# Substitutions in a nanobody against a Nocardia DUF4279 protein

The target is a DUF4279 domain-containing protein from Nocardia cyriacigeorgica, and the binder is a 112-residue nanobody.

Target sequence: MPAEWTSPNSVLVVTREDLDPHEISRRLGMKPTIALAPDKSRSFKNGAGLWSVAASEGTGTSTGAQIEALSSSILPVRPQLEALGQEGYSIELLIIGHVSGVHQIHISPNIFRSLQSLDLPVAFITRRSASEEDLFWANFEAQT

Starting nanobody: EVQLVESGGGLVQAGGSLRLSCVASGILDSEYIHAWYRQPPGNERDWVATIFRTSTTYADSVKGRFTVSRDNAKNTLYLQMNSLEPEDTATYYCWDGGDQIWGQGTLVTVSS

The predicted pose of the binder on its target:
């Protein structure tokens, strides 16, 4: 049987070329996990501004638990997210994991229903990193 | 770091009322979204109501019966629950959107 993804991280991400992270926090009434002002020196999203919130700490390495927790946290702010989308913000759920060889992600019907209720694009992202210290977030901030 | 403590739960007859309180250890800042959730026995946690600045929204199942409010002087979030039904039986949690913090929960049991 293929192994599960390692080090999964489920994240709501809001981007736009000129995004002001403080404005997004004010609009949603939430503090981000990671927020970056626009910076043309970054390659991710061509240096666009970024506001993101990851699944809550208590979810561990279970992708299913992360998706459930994140879905629950996002549901109250769906109207605000829809308004941002109408203003040209890109809003996505990213489900990120490290894989080496043949790995799998297991998503139950209940988890699919949670994702559907959010009505947001979902991207599944795999990486072949050997480093535990970097993970997904370092790529947003990396300069080397 | 904000900590949240719910209280006011208990046993109540169908048709009765309860008011739940959620006291924050720090300032309960109206610039962050706050919400009430509930978890019925053996079921998943469900959203109940949201307050953000002056705006409130409610799940369809509680509209007209529940009211969320905030008292800034007491640093407290309230959930007024009227016309309670047995299906309202659950552990009720408050949630702070600023730091994504949950309270410990308070049990509400509605007997028929």

The site lies mainly on two stretches of the target. In one, helical Arg27 and Leu28 lead into a loop of Gly29, Met30 and Lys31. The other runs from Ser71 to Gln80, with Pro76 and Val77 in a loop between helical segments. Strand residues Val53 and Ala54 complete the site.

Nothing here is measured in the lab: both structures and outcomes are computed. Each mutant is compared with the parent sequence, the best design up to that point. All substitutions are in the nanobody, which is numbered sequentially rather than by an antibody scheme.

## Mutant 1: Tyr32→Ser and Trp95→Phe

Compared with the parent sequence, the binder carrying Tyr32→Ser and Trp95→Phe shows a large loss of predicted affinity. Tyr32 in CDR1 normally lies against target Gly29 and Lys31, and Trp95 in CDR3 against target Met30 and Ser73. Both replacements offer less packing surface, but their effects cannot be separated. The mutant has no reliable binding pose, so its contacts are unknown.

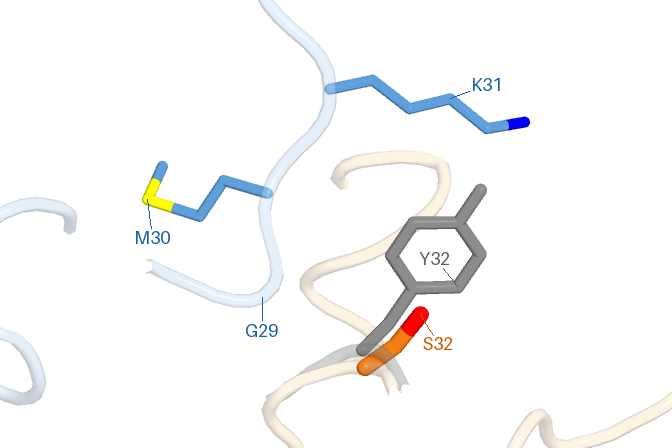
Tyr32→Ser overlaid on the parent's pose near target Gly29, Met30 and Lys31, with the old side chain gray, the new one orange and the target blue. Each close-up shows one of several predicted models, with close polar atoms joined by dashes; some don't hold up in repeat predictions, and the text doesn't count them.

## Mutant 2: Tyr32→Phe

Tyr32→Phe alone sharply lowers predicted affinity. Phenylalanine keeps the ring that covers target Gly29 and Lys31, yet the binder's placement becomes uncertain. The hydroxyl presumably matters, although it has no evident hydrogen bond to the target, so the contacts leave this loss unexplained.

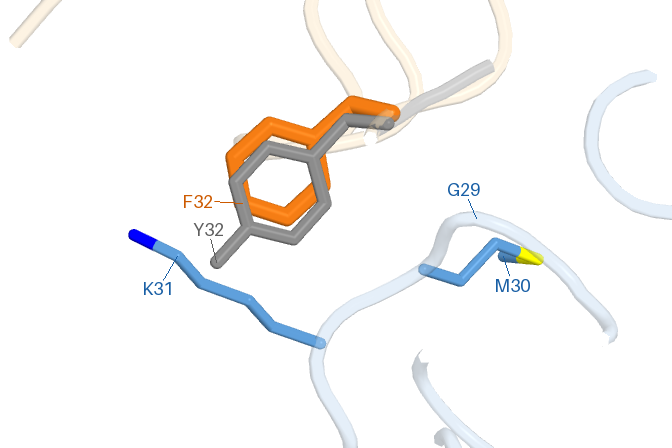
Tyr32→Phe beside target Gly29, Met30 and Lys31.

## Mutant 3: Tyr32→Thr and Phe52→Arg

Once Tyr32→Thr and Phe52→Arg are introduced, the modelled interaction weakens greatly. Phe52 in CDR2 rests on target Arg27, Leu28 and Gly29, so an arginine here could bring like charges together. The loss of the Tyr32 side chain might suffice, however, and there is no dependable pose to decide the matter.

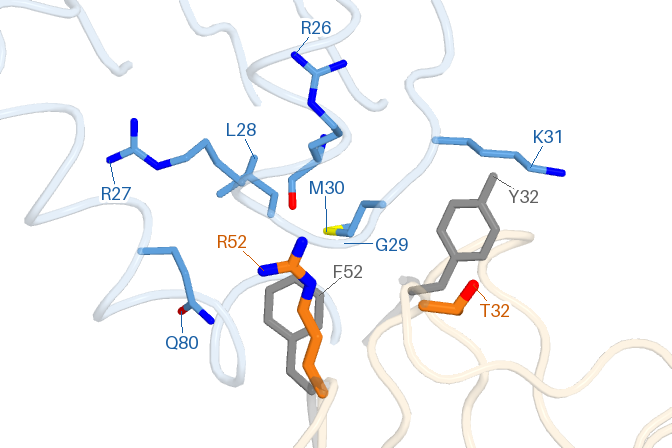
Tyr32→Thr and Phe52→Arg overlaid on the parent's pose, with target Arg26 through Lys31 and Gln80.

## Mutant 4: Gln100→Arg

With Gln100→Arg included, the binder is expected to fall far short of the parent sequence. Gln100 in CDR3 leans on target Met30, a contact that cannot be followed in the poorly defined mutant complex. A longer, positive side chain may be unwelcome so near target Lys31.

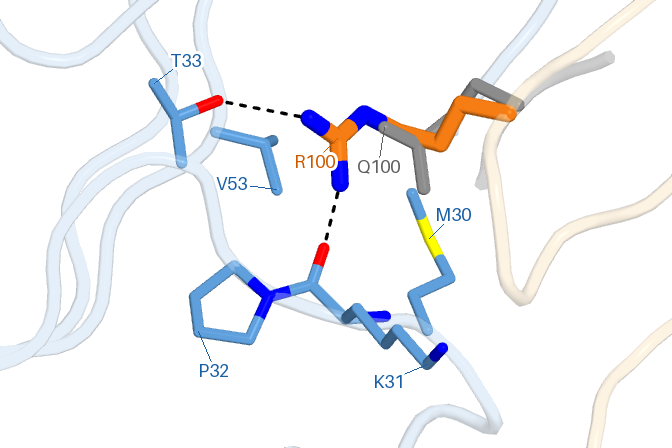
Gln100→Arg with target Met30, Lys31, Pro32, Thr33 and Val53.

## Mutant 5: Glu31→Leu and Gly98→Tyr

Consider Glu31→Leu with Gly98→Tyr. Predicted affinity is greatly lowered. In the parent, Glu31 of CDR1 only grazes target Gly29, while Gly98 of CDR3 makes a main-chain hydrogen bond with the backbone of target Lys31. Removing a charge or adding a ring at that close approach could each be why no clear pose emerges.

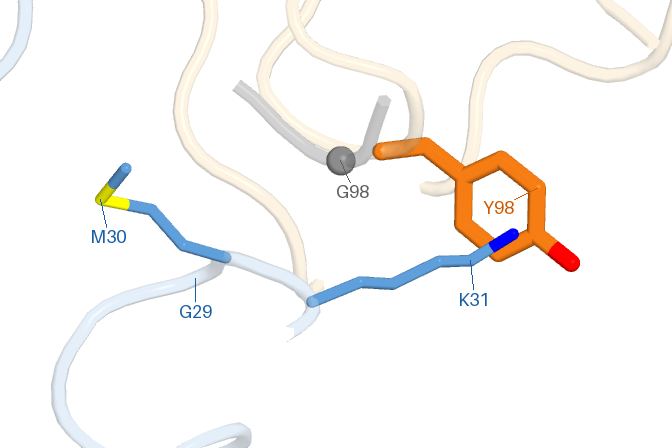
Gly98→Tyr overlaid on the parent's pose beside target Gly29, Met30 and Lys31.

## Mutant 6: Arg53→Ser and Gly97→His

Against the parent sequence, the binder carrying Arg53→Ser and Gly97→His shows a steep drop in computed affinity. Arg53 in CDR2 hydrogen-bonds to the backbone of target Arg26, and Gly97 in CDR3 skims target Gly29, Met30 and Lys31. Serine has a much shorter reach and histidine needs much more room, but neither can be singled out, and the docking is unresolved.

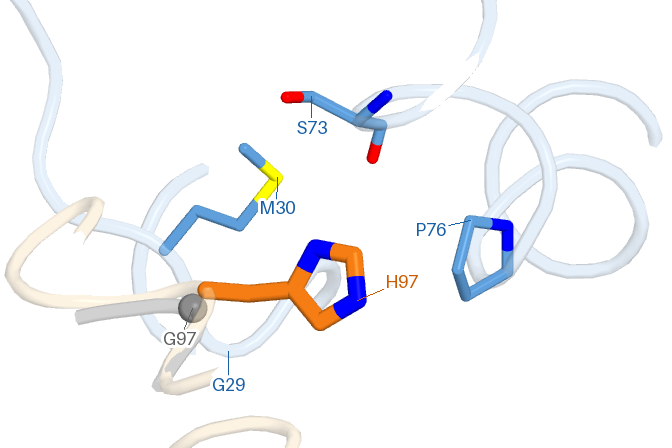
Gly97→His overlaid on the parent's pose among target Gly29, Met30, Ser73 and Pro76.

## Mutant 7: Gly97→Ala

Gly97→Ala lowers predicted affinity by a wide margin. A single methyl group, added where the binder brushes the target's Gly29–Lys31 loop, leaves the complex without a settled arrangement. I infer that there is no room for a side chain, or that CDR3 needs a backbone conformation that favors glycine.

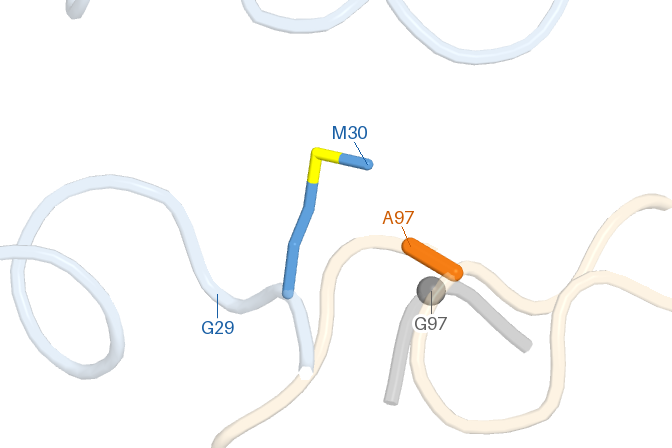
Gly97→Ala next to target Gly29 and Met30.

## Mutant 8: Phe52→Tyr and Asp99→Ser

Once Phe52→Tyr and Asp99→Ser are in place, the predicted interaction becomes far weaker. Tyrosine adds a hydroxyl to the ring lying on target Arg27, Leu28 and Gly29. Serine cannot reproduce the salt bridge from Asp99 in CDR3 to target Lys31. Either could contribute, and the mutant's orientation is too uncertain to read.

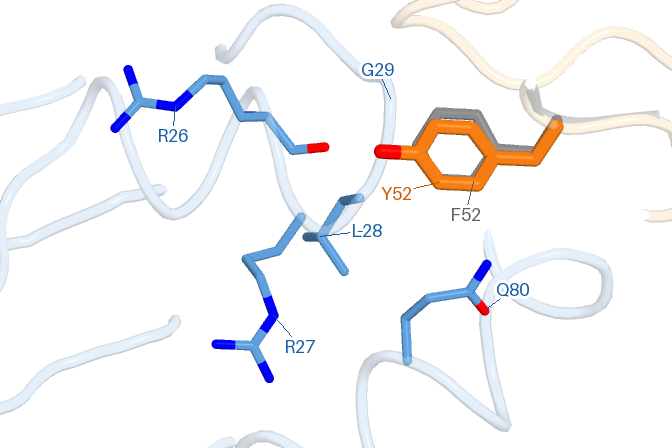
Phe52→Tyr overlaid on the parent's pose, with target Arg26 through Gly29 and Gln80.

## Mutant 9: Arg53→Leu

As long as it carries Arg53→Leu, the binder is predicted to underperform the parent sequence badly. Leucine cannot make arginine's hydrogen bond to the target Arg26 backbone, and it brings a branched, hydrophobic group to a polar spot. Without a trustworthy pose, I cannot tell whether the missing bond or the new side chain is responsible.

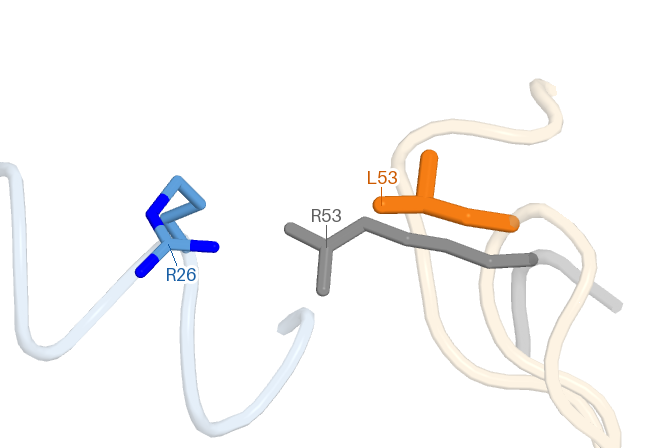
Arg53→Leu near target Arg26.

## Mutant 10: Gly98→Tyr

Take Gly98→Tyr by itself. Modelled affinity is far below that of the parent sequence. The binder again fails to dock convincingly, so this substitution is enough to account for mutant 5. Tyrosine retains the main-chain atoms that bond to target Lys31, which suggests that crowding or a changed loop shape is the problem.

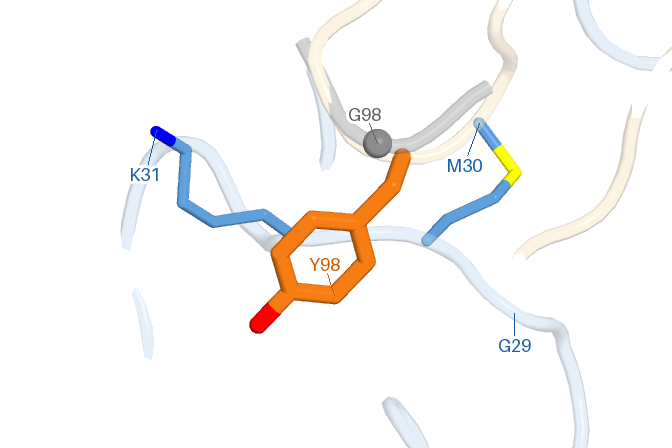
Gly98→Tyr alongside target Gly29, Met30 and Lys31.

## Mutant 11: Asp99→Gly

Relative to the parent sequence, the binder carrying Asp99→Gly shows a major loss of predicted affinity. The carboxylate that pairs with target Lys31 is gone, and no well-defined complex remains. Together with the serine in mutant 8, this suggests that the salt bridge helps anchor CDR3, though glycine may also loosen the loop.

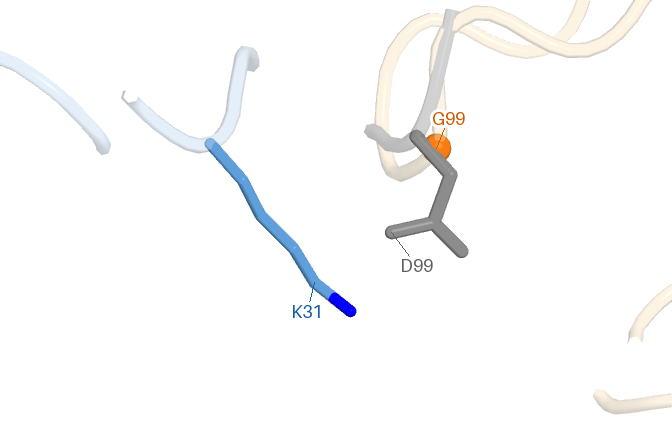
Asp99→Gly overlaid on the parent's pose near target Lys31.

## Mutant 12: Trp95→His

Trp95→His cuts computed affinity severely. A smaller, more polar ring replaces the indole that spans target Met30 and Ser73, and the pose becomes indeterminate. Since phenylalanine in mutant 1 is also smaller, the likely requirement is tryptophan's broad hydrophobic face.

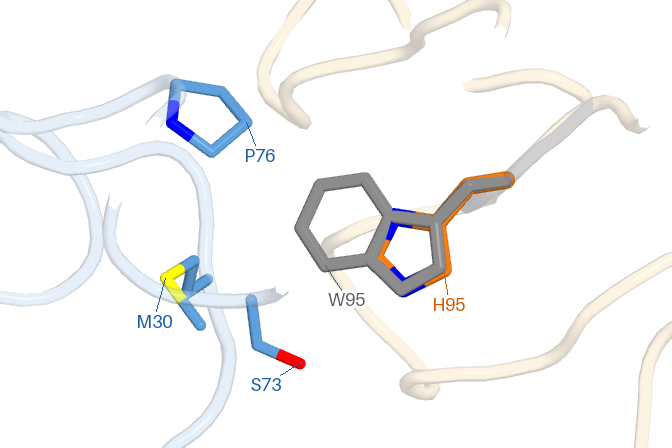
Trp95→His overlaid on the parent's pose among target Met30, Ser73 and Pro76.

## Mutant 13: Phe52→Trp and Gly97→His

Once Phe52→Trp and Gly97→His are introduced, the predicted interaction is drastically weakened. Both add bulk, the first against target Arg27, Leu28 and Gly29, the second along the target's Gly29–Lys31 loop, and no credible pose results. Position 97 does not accept even alanine, so this says little about tryptophan at 52.

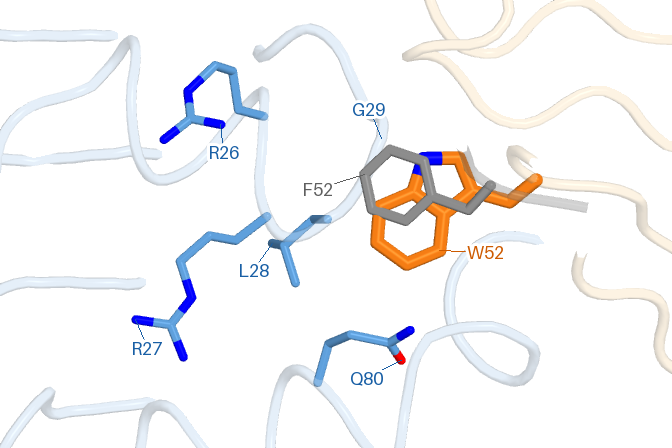
Phe52→Trp with target Arg26 through Gly29 and Gln80.

## Mutant 14: Gly98→Thr

With Gly98→Thr, the binder is expected to trail the parent sequence by a long way. Threonine is much smaller than tyrosine, yet it too leaves the docking uncertain. Its β-branch may hinder the turn that brings this backbone up to target Lys31. The parent sequence is still the starting design.

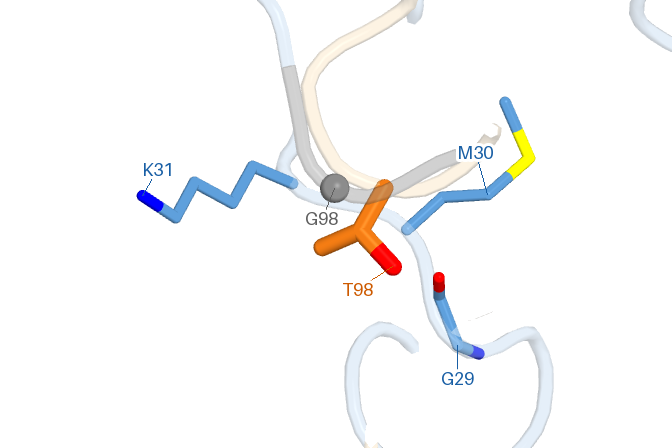
Gly98→Thr beside target Gly29, Met30 and Lys31.

## Mutant 15: Ile33→Val and Arg53→Gly

Consider Ile33→Val with Arg53→Gly. Predicted affinity is raised. In CDR1, Val33 keeps isoleucine's main-chain hydrogen bond to target Gly29 and its packing against target Val77, but not the packing against target Gly29 and Pro76. Gly53 gives up the bond to target Arg26 and makes no lasting contact. Elsewhere, binder Ala35 and Trp95 now meet target Pro76, and framework Trp102 meets target Ser72.

The smaller residues may let the nanobody settle closer to these positions, though neither substitution can be credited alone. The Arg53 bond is evidently dispensable here, so mutant 9 may reflect leucine's own poor fit. This pair becomes part of the parent sequence.

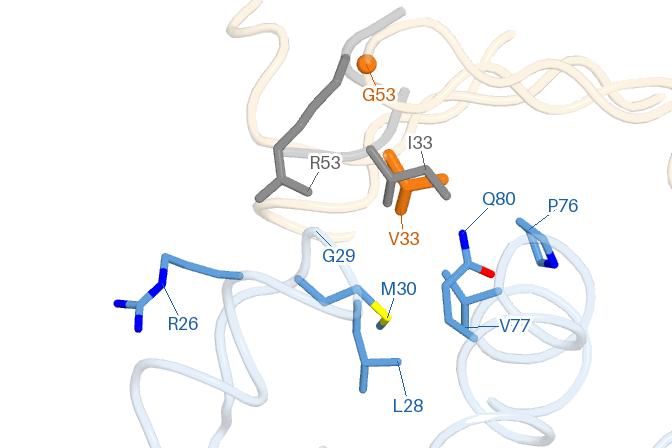
Ile33→Val and Arg53→Gly with target Arg26, Leu28, Gly29, Met30, Pro76, Val77 and Gln80.

## Mutant 16: Glu31→His

Compared with the new parent sequence, the binder carrying Glu31→His shows a loss of predicted affinity. Histidine, like glutamate, only brushes target Gly29, and binder Phe52 gains a contact with target Gln80, so the contacts do not explain the decline. Perhaps the negative charge helps at a distance, since this face of the target has several basic residues. Glu31 stays.

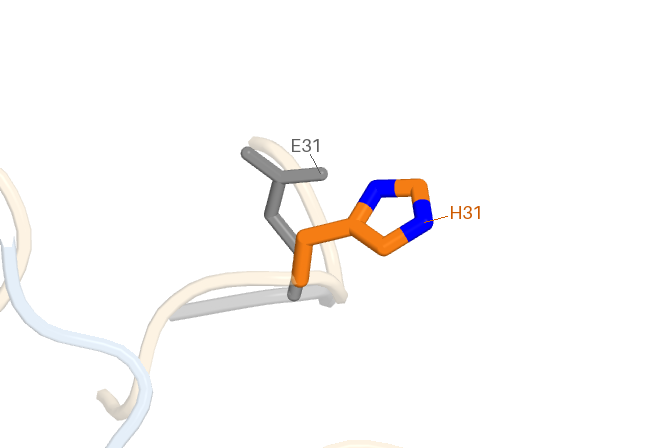
Glu31→His, with no target residue close enough to be drawn.

## Mutant 17: Phe52→Leu

Phe52→Leu raises predicted affinity. Where phenylalanine presses against target Arg27, Leu28 and Gly29, leucine makes only light contact with these and with target Gln80. Nearby, binder Thr50 gains a hydrogen bond to the backbone of target Pro76. A smaller hydrophobic residue probably lets CDR2 approach more closely, which is consistent with the larger residues tried here, although those all came in pairs. Leu52 is carried forward.

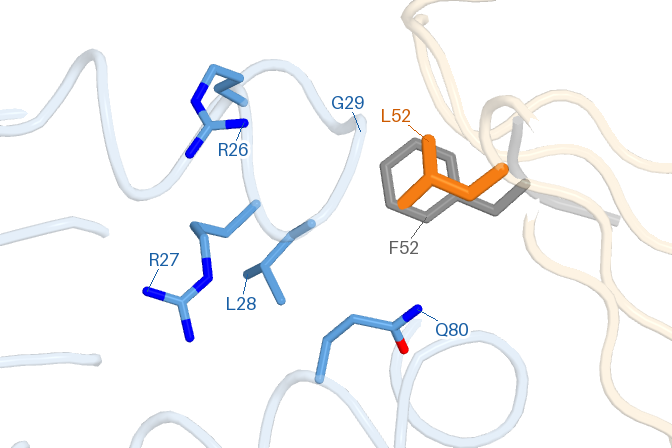
Phe52→Leu with target Arg26 through Gly29 and Gln80.

## Mutant 18: Glu31→Tyr and Gly98→Arg

Once Glu31→Tyr and Gly98→Arg are introduced, the modelled interaction weakens severely. In this parent, Glu31 sits at the fringe of target Gly29, and Gly98 only lightly contacts target Gly29 and Lys31. Arginine adds bulk and positive charge near that lysine, while tyrosine removes a negative charge. The pose is unreliable, and either change could be responsible. Neither is kept.

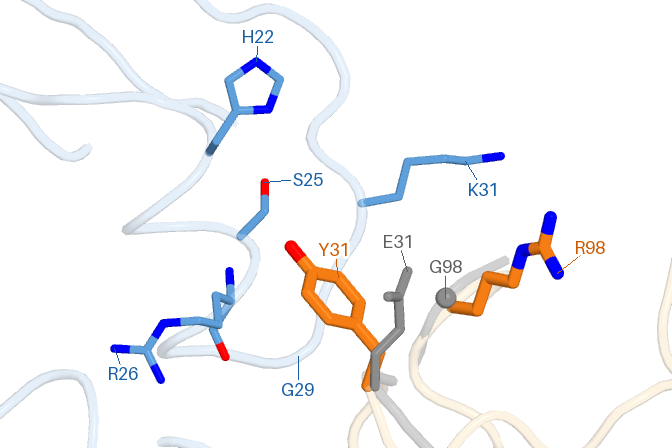
Glu31→Tyr and Gly98→Arg with target His22, Ser25, Arg26, Gly29 and Lys31.

## The final design and what the target wants

The best design is mutant 17, carrying Ile33→Val, Phe52→Leu and Arg53→Gly. It is predicted to bind far better than the starting nanobody, with a confidently modelled interface.

Final sequence: EVQLVESGGGLVQAGGSLRLSCVASGILDSEYVHAWYRQPPGNERDWVATILGTSTTYADSVKGRFTVSRDNAKNTLYLQMNSLEPEDTATYYCWDGGDQIWGQGTLVTVSS

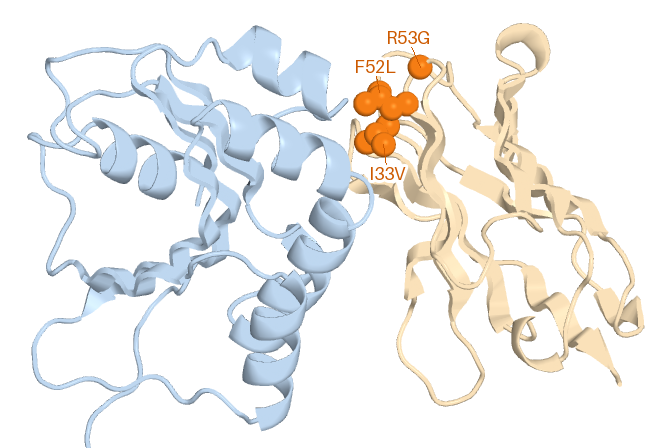
The final complex, with the target pale blue, the binder pale orange and the side chains that differ from the start as orange spheres.

At the target's Gly29–Lys31 loop, the predictions favor binder Tyr32, hydroxyl included, lying against the loop, and acidic Asp99 paired with target Lys31. A compact hydrophobic residue at binder position 33 bonds through its backbone to target Gly29 and rests on target Val77.

Around target Pro76, they favor close packing from binder Ala35, Tyr37, Trp47, Thr50 and the large indole of Trp95. Thr50 hydrogen-bonds to that proline's backbone and Tyr37 to the backbone of target Ser72, which binder Trp102 also contacts. Of these binder residues, only Trp95 is tested by substitution.

In CDR2, the predictions favor modest size: leucine at 52 and, alongside Val33, glycine at 53. They argue against side chains at binder positions 97 and 98, smaller rings at 95, leucine at 53, arginine at 100, and giving up the acids at 31 and 99.